A minibinder for an NH(3)-dependent NAD(+) synthetase

The target is a bacterial NH(3)-dependent NAD(+) synthetase.

Target sequence: MAAQHCGAFIKDTLERSGLDRLILGLSGGIDSAVSAGLAVRALGPDKVRGVMMPYTSSSAESLTDALAVAQTLGMETETVNIAPMADAFLRDIPADALLRRGNIMARCRMVVLYDCSARDGALVLGTGNRTESLLGYTTLFGDSACALNPLARLYKTEVRLLSAWLGLPDSVLTKAPSADLWPGQSDEQELGFTYTEVDELLHAMVDRRLDAAALRAAGFAADFIRTVSARVRAMAFKRQPIPVAEFAGRLDPDPDLVRAQDPVQDPDQDPDQEKGKDKDGGFH

Starting design, the first baseline: MSNEEKFEEAKKKDEEYEKLIKELEKILKSGKPLSEEQAEELLKLHYDLIEFKLERRLVKAAYKSGDEKAGDEYAKERDKLFKKLKKLLKKLSS

The two are predicted to dock like this:
């Protein structure tokens, strides 16, 4: 049901766009692998292309894992090393400014993907899951930039289940894809918080709308609730459209004005000229 | 039945619920490829299991706080999910 729903979503989005193929970044991580697998299953391997974008610090293992995913799915790939473009910017940024440097690399990868999108007439397929989105483990206008995203409503634990079902390589299934979500956590349990625990709290908090008192009563630790809820609130700006100033008399276009079959051939192209000429007078 | 009695009853049932949860988690963690139909049922199982784990906690919390109306509503959903999960376990264990 979830896999069929993702497949239908992918097909419907492509039909409305007027395009028939997808491009995505393959990192060797589970999220990109599952997104690619869903796309190949919906469209066939000939309609999906993977782009591997290593940086100098990228492991050979990540590249090997990304190639293994592509081989399992029968999809074509290309490799674009981002070090030349990223280093042009990074050389003036302190080596210990890890967040700034990571964001720059993510935005360099976005530039590469959107050029591939324009070149190939393909939509950029997103790979971000609900857990990452809620916790803000995304780079705005970097890895979060996409034309469609089949995983955005799925928690990390659900993405892992889809991975197993898709028959993806064991190295991808067993890889620990993310760092600690909060530094210095204190947990009376020996092991701390797992993705299972985080996703259960996020479901109760966000999908079930339970307040802090109800969450504590249900047995979630107060410190865990406080830390996660504060982060969800702080990262809300990454999940919303850019706020705009509103003015009286300035409306969104009537949906009937813009037909789905006309506008999108290339996201970088100007609107269809035939529509612009059909009005009062013959001027610009 | 009083809220204290309903709380103790819910607490007593937890042992049975924990057994079911552990069996279903074991199936989910196996990661073994299944038929497409069985794989879709595993995704539904995962969602229903999360809901069940939450609902049974909410039942106890509501009765402990004296909110019988909320407790009864949560218990209705918990019991619905319990039946559903037992049926899925039987189907997936065959």
């Amino acid at each position: 049901m979830a896999a069929q729903h993702c497949g239908a979503f992918i097909k419907d989005t492509l039909e409305r766009s007027g395009l028939d193929r997808l491009i995505l970044g393959l990192s060797g991580g589970i999220d990109s692998a599952v997104s690619a697998g869903l796309a190949v299953r919906a469209l066939g391997p000939d309609k999906v292309r993977g782009v591997m974008m290593p940086y100098t610090s990228s492991s050979a293992e990540s590249l090997t894992d990304a190639l293994a995913v592509a081989q399992t799915l029968g999809m074509e790939t290309e490799t674009v090393n981002i070090a030349p473009m990223a280093d042009a910017f990074l050389r003036d940024i302190p080596a210990d400014a890890l967040l700034r440097r990571g964001n720059i690399m993510a935005r360099c990868r976005m530039v590469v993907l959107y050029d591939c999108s324009a070149r190939d007439g393909a939509l950029v397929l997103g790979t971000g899951n609900r857990t990452e989105s809620l916790l803000g483990y995304t780079t705005l206008f970097g890895d979060s930039a996409c034309a469609l995203n089949p995983l955005a409503r799925l928690y990390k634990t659900e993405v892992r289940l889809l991975s197993a079902w898709l028959g993806l390589p064991d190295s991808v299934l067993t890889k620990a894809p993310s760092a600690d979500l909060w530094p210095g956590q204190s947990d009376e349990q020996e092991l701390g918080f797992t993705y299972t625990e985080v996703d259960e709290l996020l479901h109760a908090m966000v999908d079930r709308r339970l307040d802090a008192a109800a969450l504590r009563a249900a047995g979630f630790a107060a410190d865990f609730i406080r830390t996660v809820s504060a982060r969800v609130r702080a990262m809300a700006f990454k999940r919303q459209p850019i706020p705009v100033a509103e003015f009286a008399g300035r409306l969104d276009p009537d949906p009937d004005l813009v037909r789905a079959q006309d506008p999108v051939q290339d996201p970088d192209q100007d609107p269809d000229q035939e529509k612009g000429k059909d009005k009062d007078g013959g001027f610009h | 039945m009083s809220n204290e009695e309903k709380f103790e009853e819910a607490k007593k049932k937890d042992e049975e619920y924990e057994k079911l949860i552990k069996e279903l988690e074991k199936i989910l963690k196996s990661g073994k490829p299944l038929s497409e139909e069985q794989a879709e049922e595993l995704l539904k199982l995962h969602y229903d299991l999360i809901e069940f784990k939450l609902e049974r906690r909410l039942v106890k919390a509501a009765y402990k706080s004296g909110d019988e109306k909320a407790g009864d509503e949560y218990a209705k959903e918990r019991d619905k999910l319990f039946k559903k999960l037992k049926k899925l376990l039987k189907k997936l264990s065959s």

Every structure here, and the direction of every change in binding, is a computational prediction that no measurement has confirmed.

1. Take p.Glu55Gln and p.Arg57Glu together, both on the binder's helix 2. Glu55 forms a salt bridge with the target's Arg208, and Arg57 packs against the target's Ala218. How would binding to the target shift if the binder took on both replacements? Result: it would probably weaken. Gln55 only sits near Arg208, while Glu57 still packs against Ala218. A likely reason is that neutral glutamine cannot keep the salt bridge, though the pair is not separated. The baseline stays.

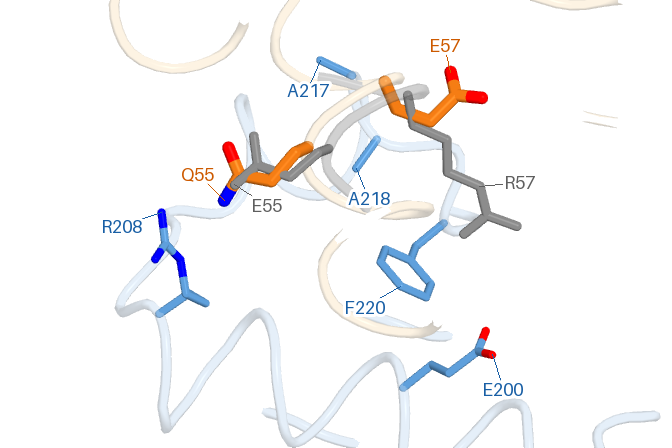
Close-up of p.Glu55Gln and p.Arg57Glu, with the old side chains gray, the new ones orange, and the target's Glu200, Arg208, Ala217, Ala218 and Phe220 blue. The close-ups each come from a single predicted structure, whose polar contacts are dashed; the discussion ignores those that don't recur across predictions.

2. Now consider p.Lys29Ala on helix 1 with p.Ala39Leu on helix 2. Lys29 has no steady contact with the target; Ala39 packs against the target's Trp165. Is binding impaired by this pair? Result: not at all; it is predicted to be greatly enhanced. Leu39 reaches the target's Leu161 and Leu162 as well as Trp165, and Ala29 lies close to Arg160. The larger hydrophobic side chain at 39 plausibly helps, but position 29 changes too. Both replacements enter the new baseline.

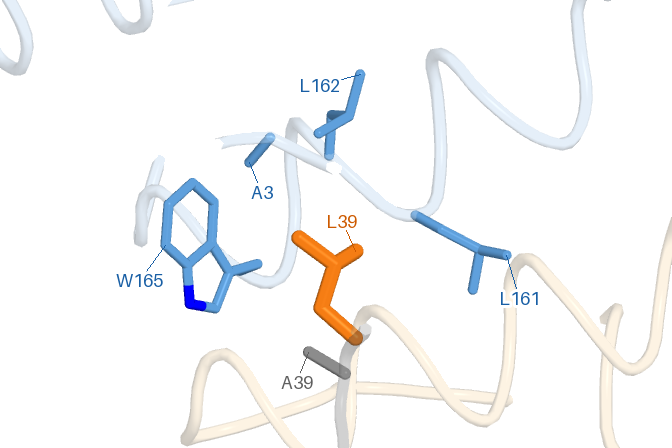
Close-up of p.Ala39Leu beside the target's Ala3, Leu161, Leu162 and Trp165.

3. Next come p.Arg57Trp and p.Ala61Leu on helix 2. Arg57 hydrogen-bonds to the backbone of the target's Ala218 and Gly219 and packs against Ala218 and Phe220; Ala61 packs against Ala217. Summarise the binding consequence of the double replacement. Result: strongly reduced binding, as modelled. Yet Trp57 touches Ala217 and Ala218 and keeps a hydrogen bond to the backbone of Ala218, and Leu61 adds Ala214. The contacts do not explain the loss; crowding by two bulkier side chains is one possibility. The baseline stays.

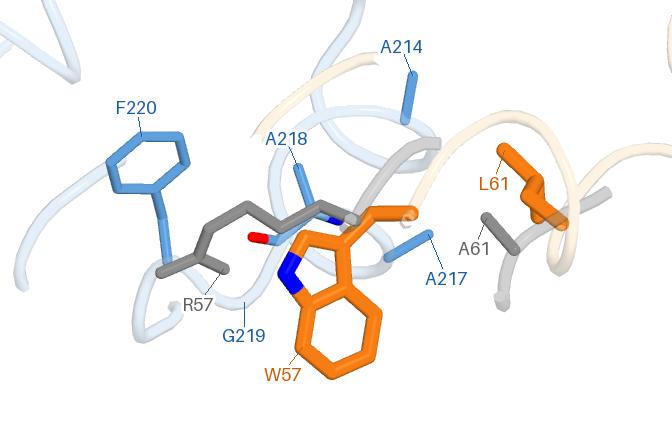
Close-up of p.Arg57Trp and p.Ala61Leu beside the target's Ala214, Ala217, Ala218, Gly219 and Phe220.

4. What of a residue that makes no steady contact with the target? Phe52, on helix 2, is one, and the replacement is p.Phe52Tyr. Is complex formation favoured or disfavoured by it? Result: strongly disfavoured, according to the prediction. Tyr52 has no steady target contact either, but the binder's pose shifts: Glu36 loses Trp165 and Leu39 loses Leu161. Perhaps the added polar hydroxyl disturbs the binder's own packing, though the contacts cannot show this. The baseline stays.

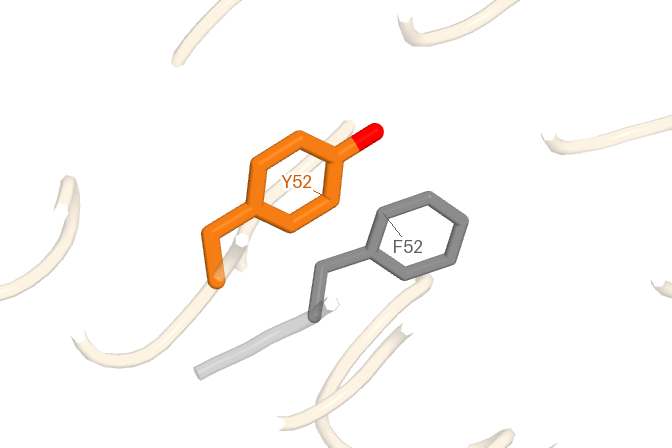
Close-up of p.Phe52Tyr, where no target residue is close enough to be drawn.

5. Consider p.Ala29Ser on helix 1 with p.Leu58Tyr on helix 2. Ala29 lies near the target's Arg160, and Leu58 lies near Arg208, Leu210 and Ala218. State how this pair alters the interaction between the binder and the target. Result: the interaction is predicted to be greatly diminished. Ser29 stays near Arg160, and Tyr58 packs against Leu210 and Ala218, but Arg57 loses its hydrogen bond to the backbone of Ala218. Tyrosine's extra bulk may fit poorly at 58; the pair leaves this unproven. The baseline stays.

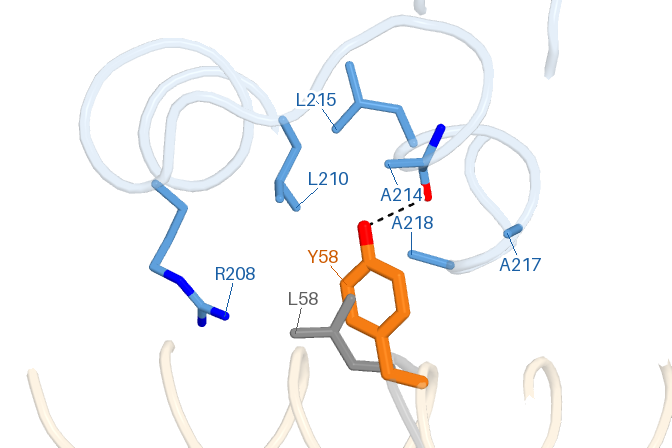
Close-up of p.Leu58Tyr beside the target's Arg208, Leu210, Ala214, Leu215, Ala217 and Ala218.

6. Here is a single replacement, p.Leu54Ile on helix 2. Leu54 packs against the target's Ala204 and Arg208. How would binding shift if the binder took it on? Result: it would probably strengthen. Ile54 keeps Ala204 but loses Arg208. Nearby, Tyr47 gains His203 and Ile50 gains Glu200, while Arg57 gives up Phe220 and its backbone hydrogen bond to Ala218. Isoleucine is equally hydrophobic but differently shaped, which may let its neighbours settle better. Ile54 enters the new baseline.

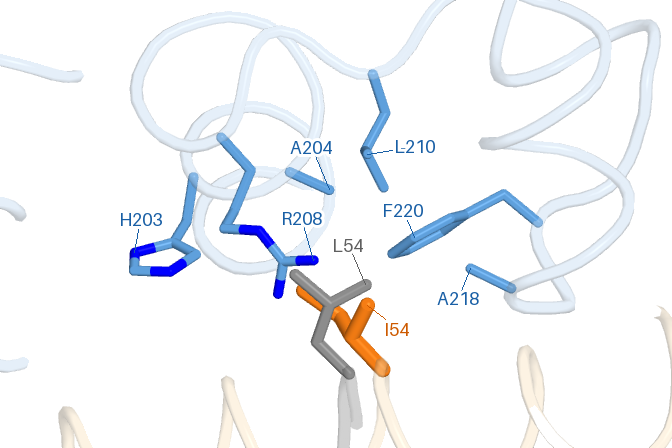
Close-up of p.Leu54Ile beside the target's His203, Ala204, Arg208, Leu210, Ala218 and Phe220.

7. Four replacements arrive together: p.Ser35Thr in the loop, and p.Glu40Asp, p.Leu42Ser and p.His46Leu on helix 2. Ser35 lies near the target's Trp165. Glu40 packs against Met1 and Ala2 and hydrogen-bonds to their backbone. Leu42 packs against Leu161, and His46 against Thr157 and Glu158. Is binding impaired? Result: no, it is predicted to be roughly preserved. Asp40 keeps both backbone hydrogen bonds, Ser42 still touches Leu161, Leu46 adds Leu161, and the backbone of Thr35 hydrogen-bonds to Trp165. Leu46 may offset the hydrophobic surface lost at 42. The baseline stays.

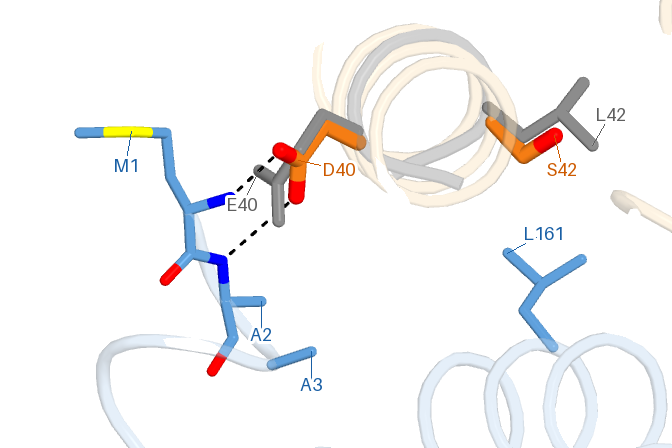
Close-up of p.Glu40Asp and p.Leu42Ser beside the target's Met1, Ala2, Ala3 and Leu161.

8. In the loop, Lys32 lies near the target's Ala164 and Asp170. Summarise the binding consequence of p.Lys32Arg. Result: essentially unaltered binding is expected. Arg32 forms a salt bridge with Asp170, a contact that seems to add little overall, perhaps because lysine already brings the same positive charge. The baseline stays.

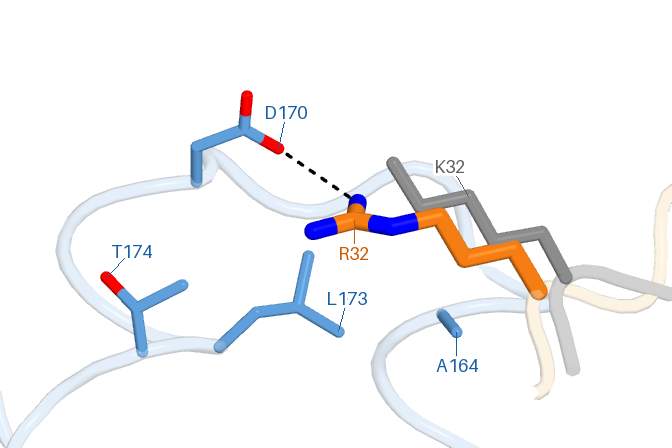
Close-up of p.Lys32Arg beside the target's Ala164, Asp170, Leu173 and Thr174.

9. Now p.Leu34Met in the loop joins p.Leu39Gln, p.Glu40Gln and p.Ile50Asn on helix 2. Leu34 lies near the target's Trp165; Leu39 packs against Leu161, Leu162 and Trp165; Glu40 holds the backbone of Met1 and Ala2; Ile50 packs against Glu200 and His203. Is complex formation favoured or disfavoured? Result: strongly disfavoured, by prediction. Gln39 hydrogen-bonds to Trp165 but loses both leucines, Gln40 loses its backbone hydrogen bonds, Asn50 makes only loose contact, and Met34 none that is steady. Polar side chains probably serve poorly at 39 and 50, though the shares cannot be divided. The baseline stays.

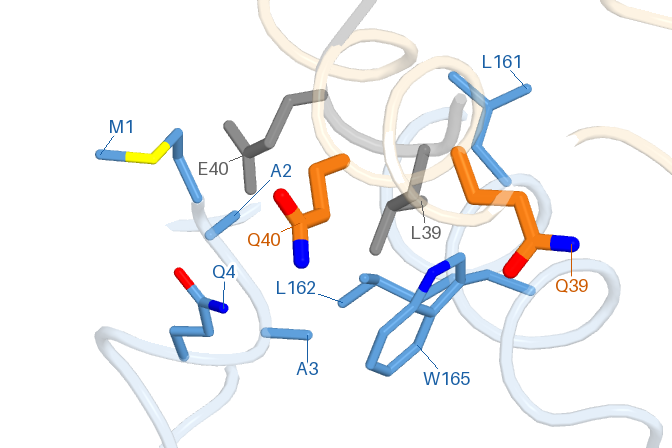
Close-up of p.Leu39Gln and p.Glu40Gln beside the target's Met1, Ala2, Ala3, Gln4, Leu161, Leu162 and Trp165.

10. Consider p.Ser35Thr again, now with p.Glu51Asn on helix 2. Ser35 lies near the target's Trp165; Glu51 hydrogen-bonds to His203 and forms a salt bridge with Arg208. State how the pair alters the interaction. Result: it is predicted to leave the interaction about as it was. Thr35 stays near Trp165, and Asn51 hydrogen-bonds to both His203 and Arg208, which may make up for the lost charge. The baseline stays.

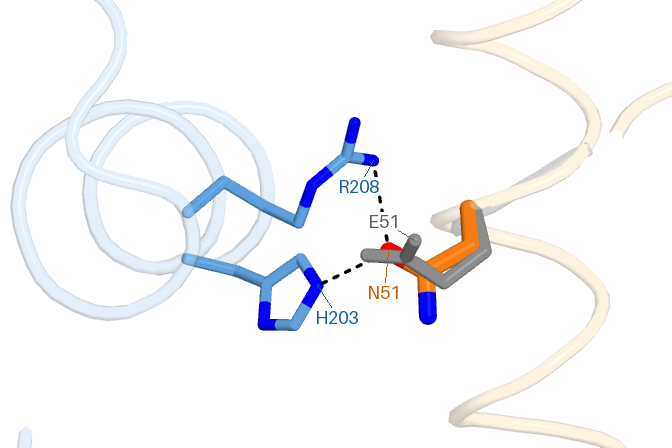
Close-up of p.Glu51Asn beside the target's His203 and Arg208.

11. Another set of four: p.Leu28Glu on helix 1, with p.Glu40Ile, p.Leu42Phe and p.Leu58Lys on helix 2. The backbone of Leu28 hydrogen-bonds to the target's Arg160, Glu40 holds the backbone of Met1 and Ala2, Leu42 packs against Leu161, and Leu58 against Ala217 and Ala218. How would binding shift? Result: it would likely weaken greatly. The binder's placement can no longer be predicted with confidence, so no new contacts can be described. A charged lysine against two alanines is a plausible contributor, but four changes are mixed here. The baseline stays.

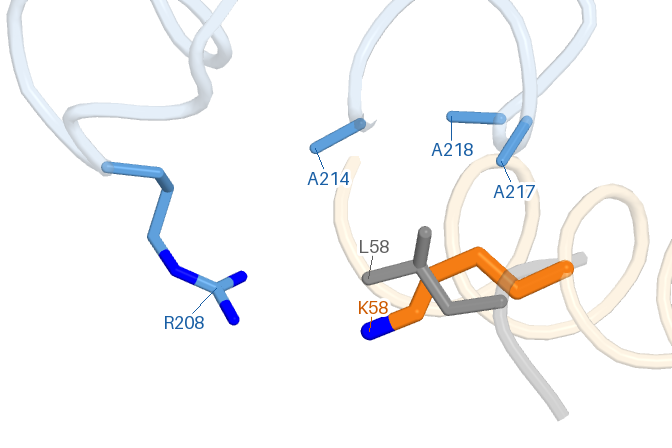
Close-up of p.Leu58Lys beside the target's Arg208, Ala214, Ala217 and Ala218.

12. Turn to p.Leu43Thr and p.Glu51Lys, both on helix 2. Leu43 packs against the target's Glu158 and Leu161; Glu51 bonds with His203 and Arg208 as before. Is binding impaired by the pair? Result: yes, badly impaired in the prediction. Thr43 only lies near Ala2 and Leu161, and Lys51 only near His203. Lysine probably suits position 51 poorly because it shares Arg208's positive charge, and threonine offers less hydrophobic surface at 43. The baseline stays.

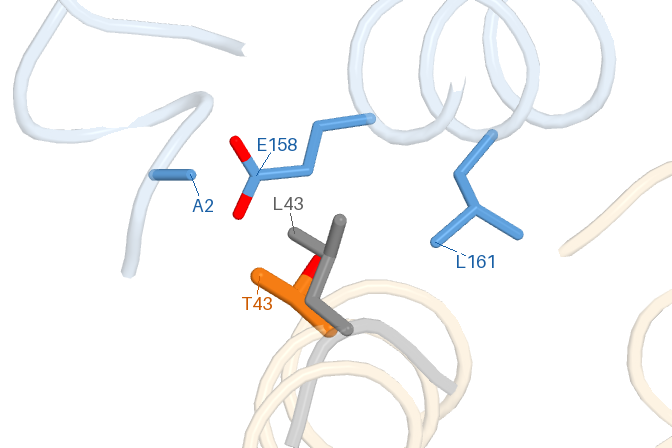
Close-up of p.Leu43Thr beside the target's Ala2, Glu158 and Leu161.

13. Four more: p.Leu34Lys and p.Ser35Thr in the loop, p.Glu51Asp and p.Arg57Asn on helix 2. Leu34 and Ser35 lie near the target's Trp165, Glu51 bonds with His203 and Arg208, and Arg57 packs against Ala218. Summarise the binding consequence. Result: enhanced binding is predicted. Lys34 and Thr35 remain near Trp165. Asp51 keeps its hydrogen bond and salt bridge, and Asn57 adds a hydrogen bond to the backbone of Ala218. The unchanged Tyr47 gains Tyr155 and Glu158. Keeping the acid at 51 plausibly matters, but no single change can take the credit. All four enter the new baseline.

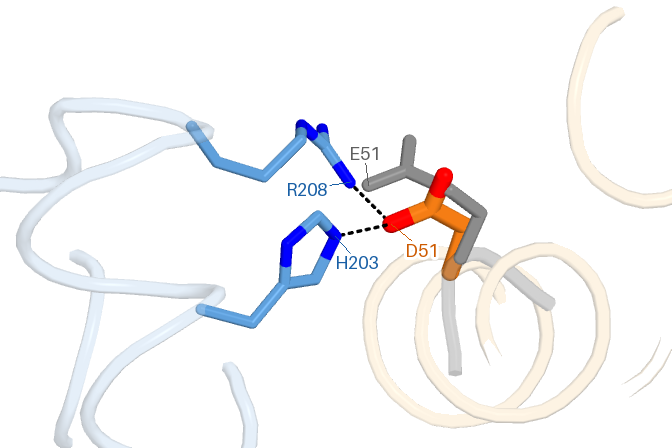
Close-up of p.Glu51Asp beside the target's His203 and Arg208.

14. Does the new baseline alter the answer for p.Lys32Arg? Lys32 now packs against the target's Ala164. Is complex formation favoured or disfavoured? Result: neither; formation is predicted to be about the same. Arg32 keeps Ala164, adds Leu173 and forms a salt bridge with Asp170. As before, one positive side chain seems to serve about as well as the other. The baseline stays.

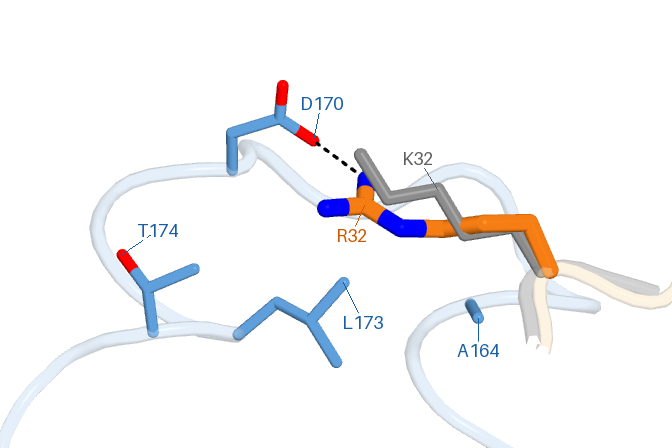
Close-up of p.Lys32Arg on the later baseline, beside the target's Ala164, Asp170, Leu173 and Thr174.

15. Finally, p.Lys32Leu in the loop joins p.Glu36Ala, p.Leu43Arg and p.Leu58Ala on helix 2. Lys32 packs against the target's Ala164; Glu36 hydrogen-bonds to Gln4 and packs against Trp165; Leu43 packs against Glu158 and Leu161; Leu58 against Ala217 and Ala218. State how the set alters the interaction. Result: the interaction is predicted to be diminished. Arg43 gains a salt bridge with Glu158 but loses Leu161, while Leu32, Ala36 and Ala58 make only loose contact. Smaller side chains at 36 and 58 probably give up useful surface, though the shares are unknown. The baseline stays.

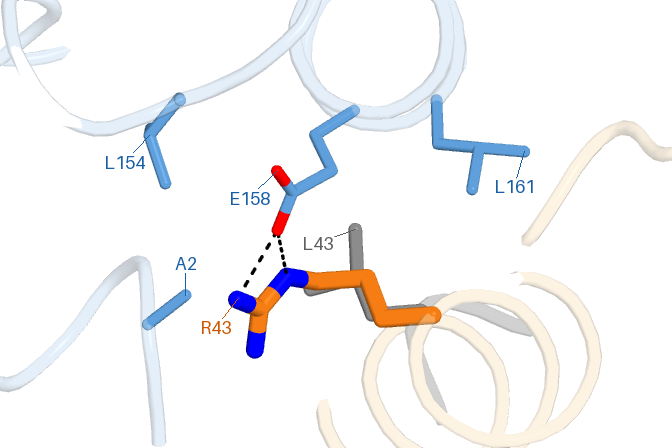
Close-up of p.Leu43Arg beside the target's Ala2, Leu154, Glu158 and Leu161.

The overall best is therefore the design from paragraph 13, predicted to bind far better than the start. It carries p.Lys29Ala, p.Leu34Lys, p.Ser35Thr, p.Ala39Leu, p.Glu51Asp, p.Leu54Ile and p.Arg57Asn.

Final design: MSNEEKFEEAKKKDEEYEKLIKELEKILASGKPKTEEQLEELLKLHYDLIDFKIERNLVKAAYKSGDEKAGDEYAKERDKLFKKLKKLLKKLSS

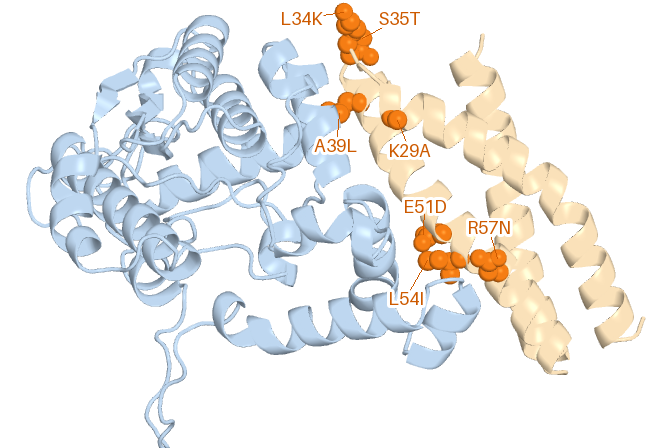
The whole final complex, with the target pale blue, the binder pale orange, and the side chains that differ from the start shown as orange spheres.

What, then, does this target want from a binder? The predictions favor a helix 2 that is hydrophobic where it meets Leu161, Leu162 and Trp165. Leucine at 39 and 43 fills that role, and the sets that put glutamine at 39, or threonine or arginine at 43, all lose. Further along, Ile54 against Ala204 is the one gain traced to a single replacement. Leucine at 58 suits Ala217 and Ala218; tyrosine, lysine and alanine there each came in losing sets.

Around the target's Arg208, the predictions favor acids at 51 and 55. Asparagine is tolerated at 51, but lysine came with a large loss. At 40, an acid that reaches the backbone of Met1 and Ala2 looks useful, and aspartate is tolerated. At 57, asparagine sits in the best design, while tryptophan and glutamate came in losing sets. At 32, lysine and arginine appear interchangeable.

What should be avoided? Polar or charged side chains in the hydrophobic stretch, positive charge facing Arg208, and, on the clearest single-replacement evidence, any casual change to Phe52, which matters in the predictions without steadily touching the target. Where replacements came together, these lessons remain provisional.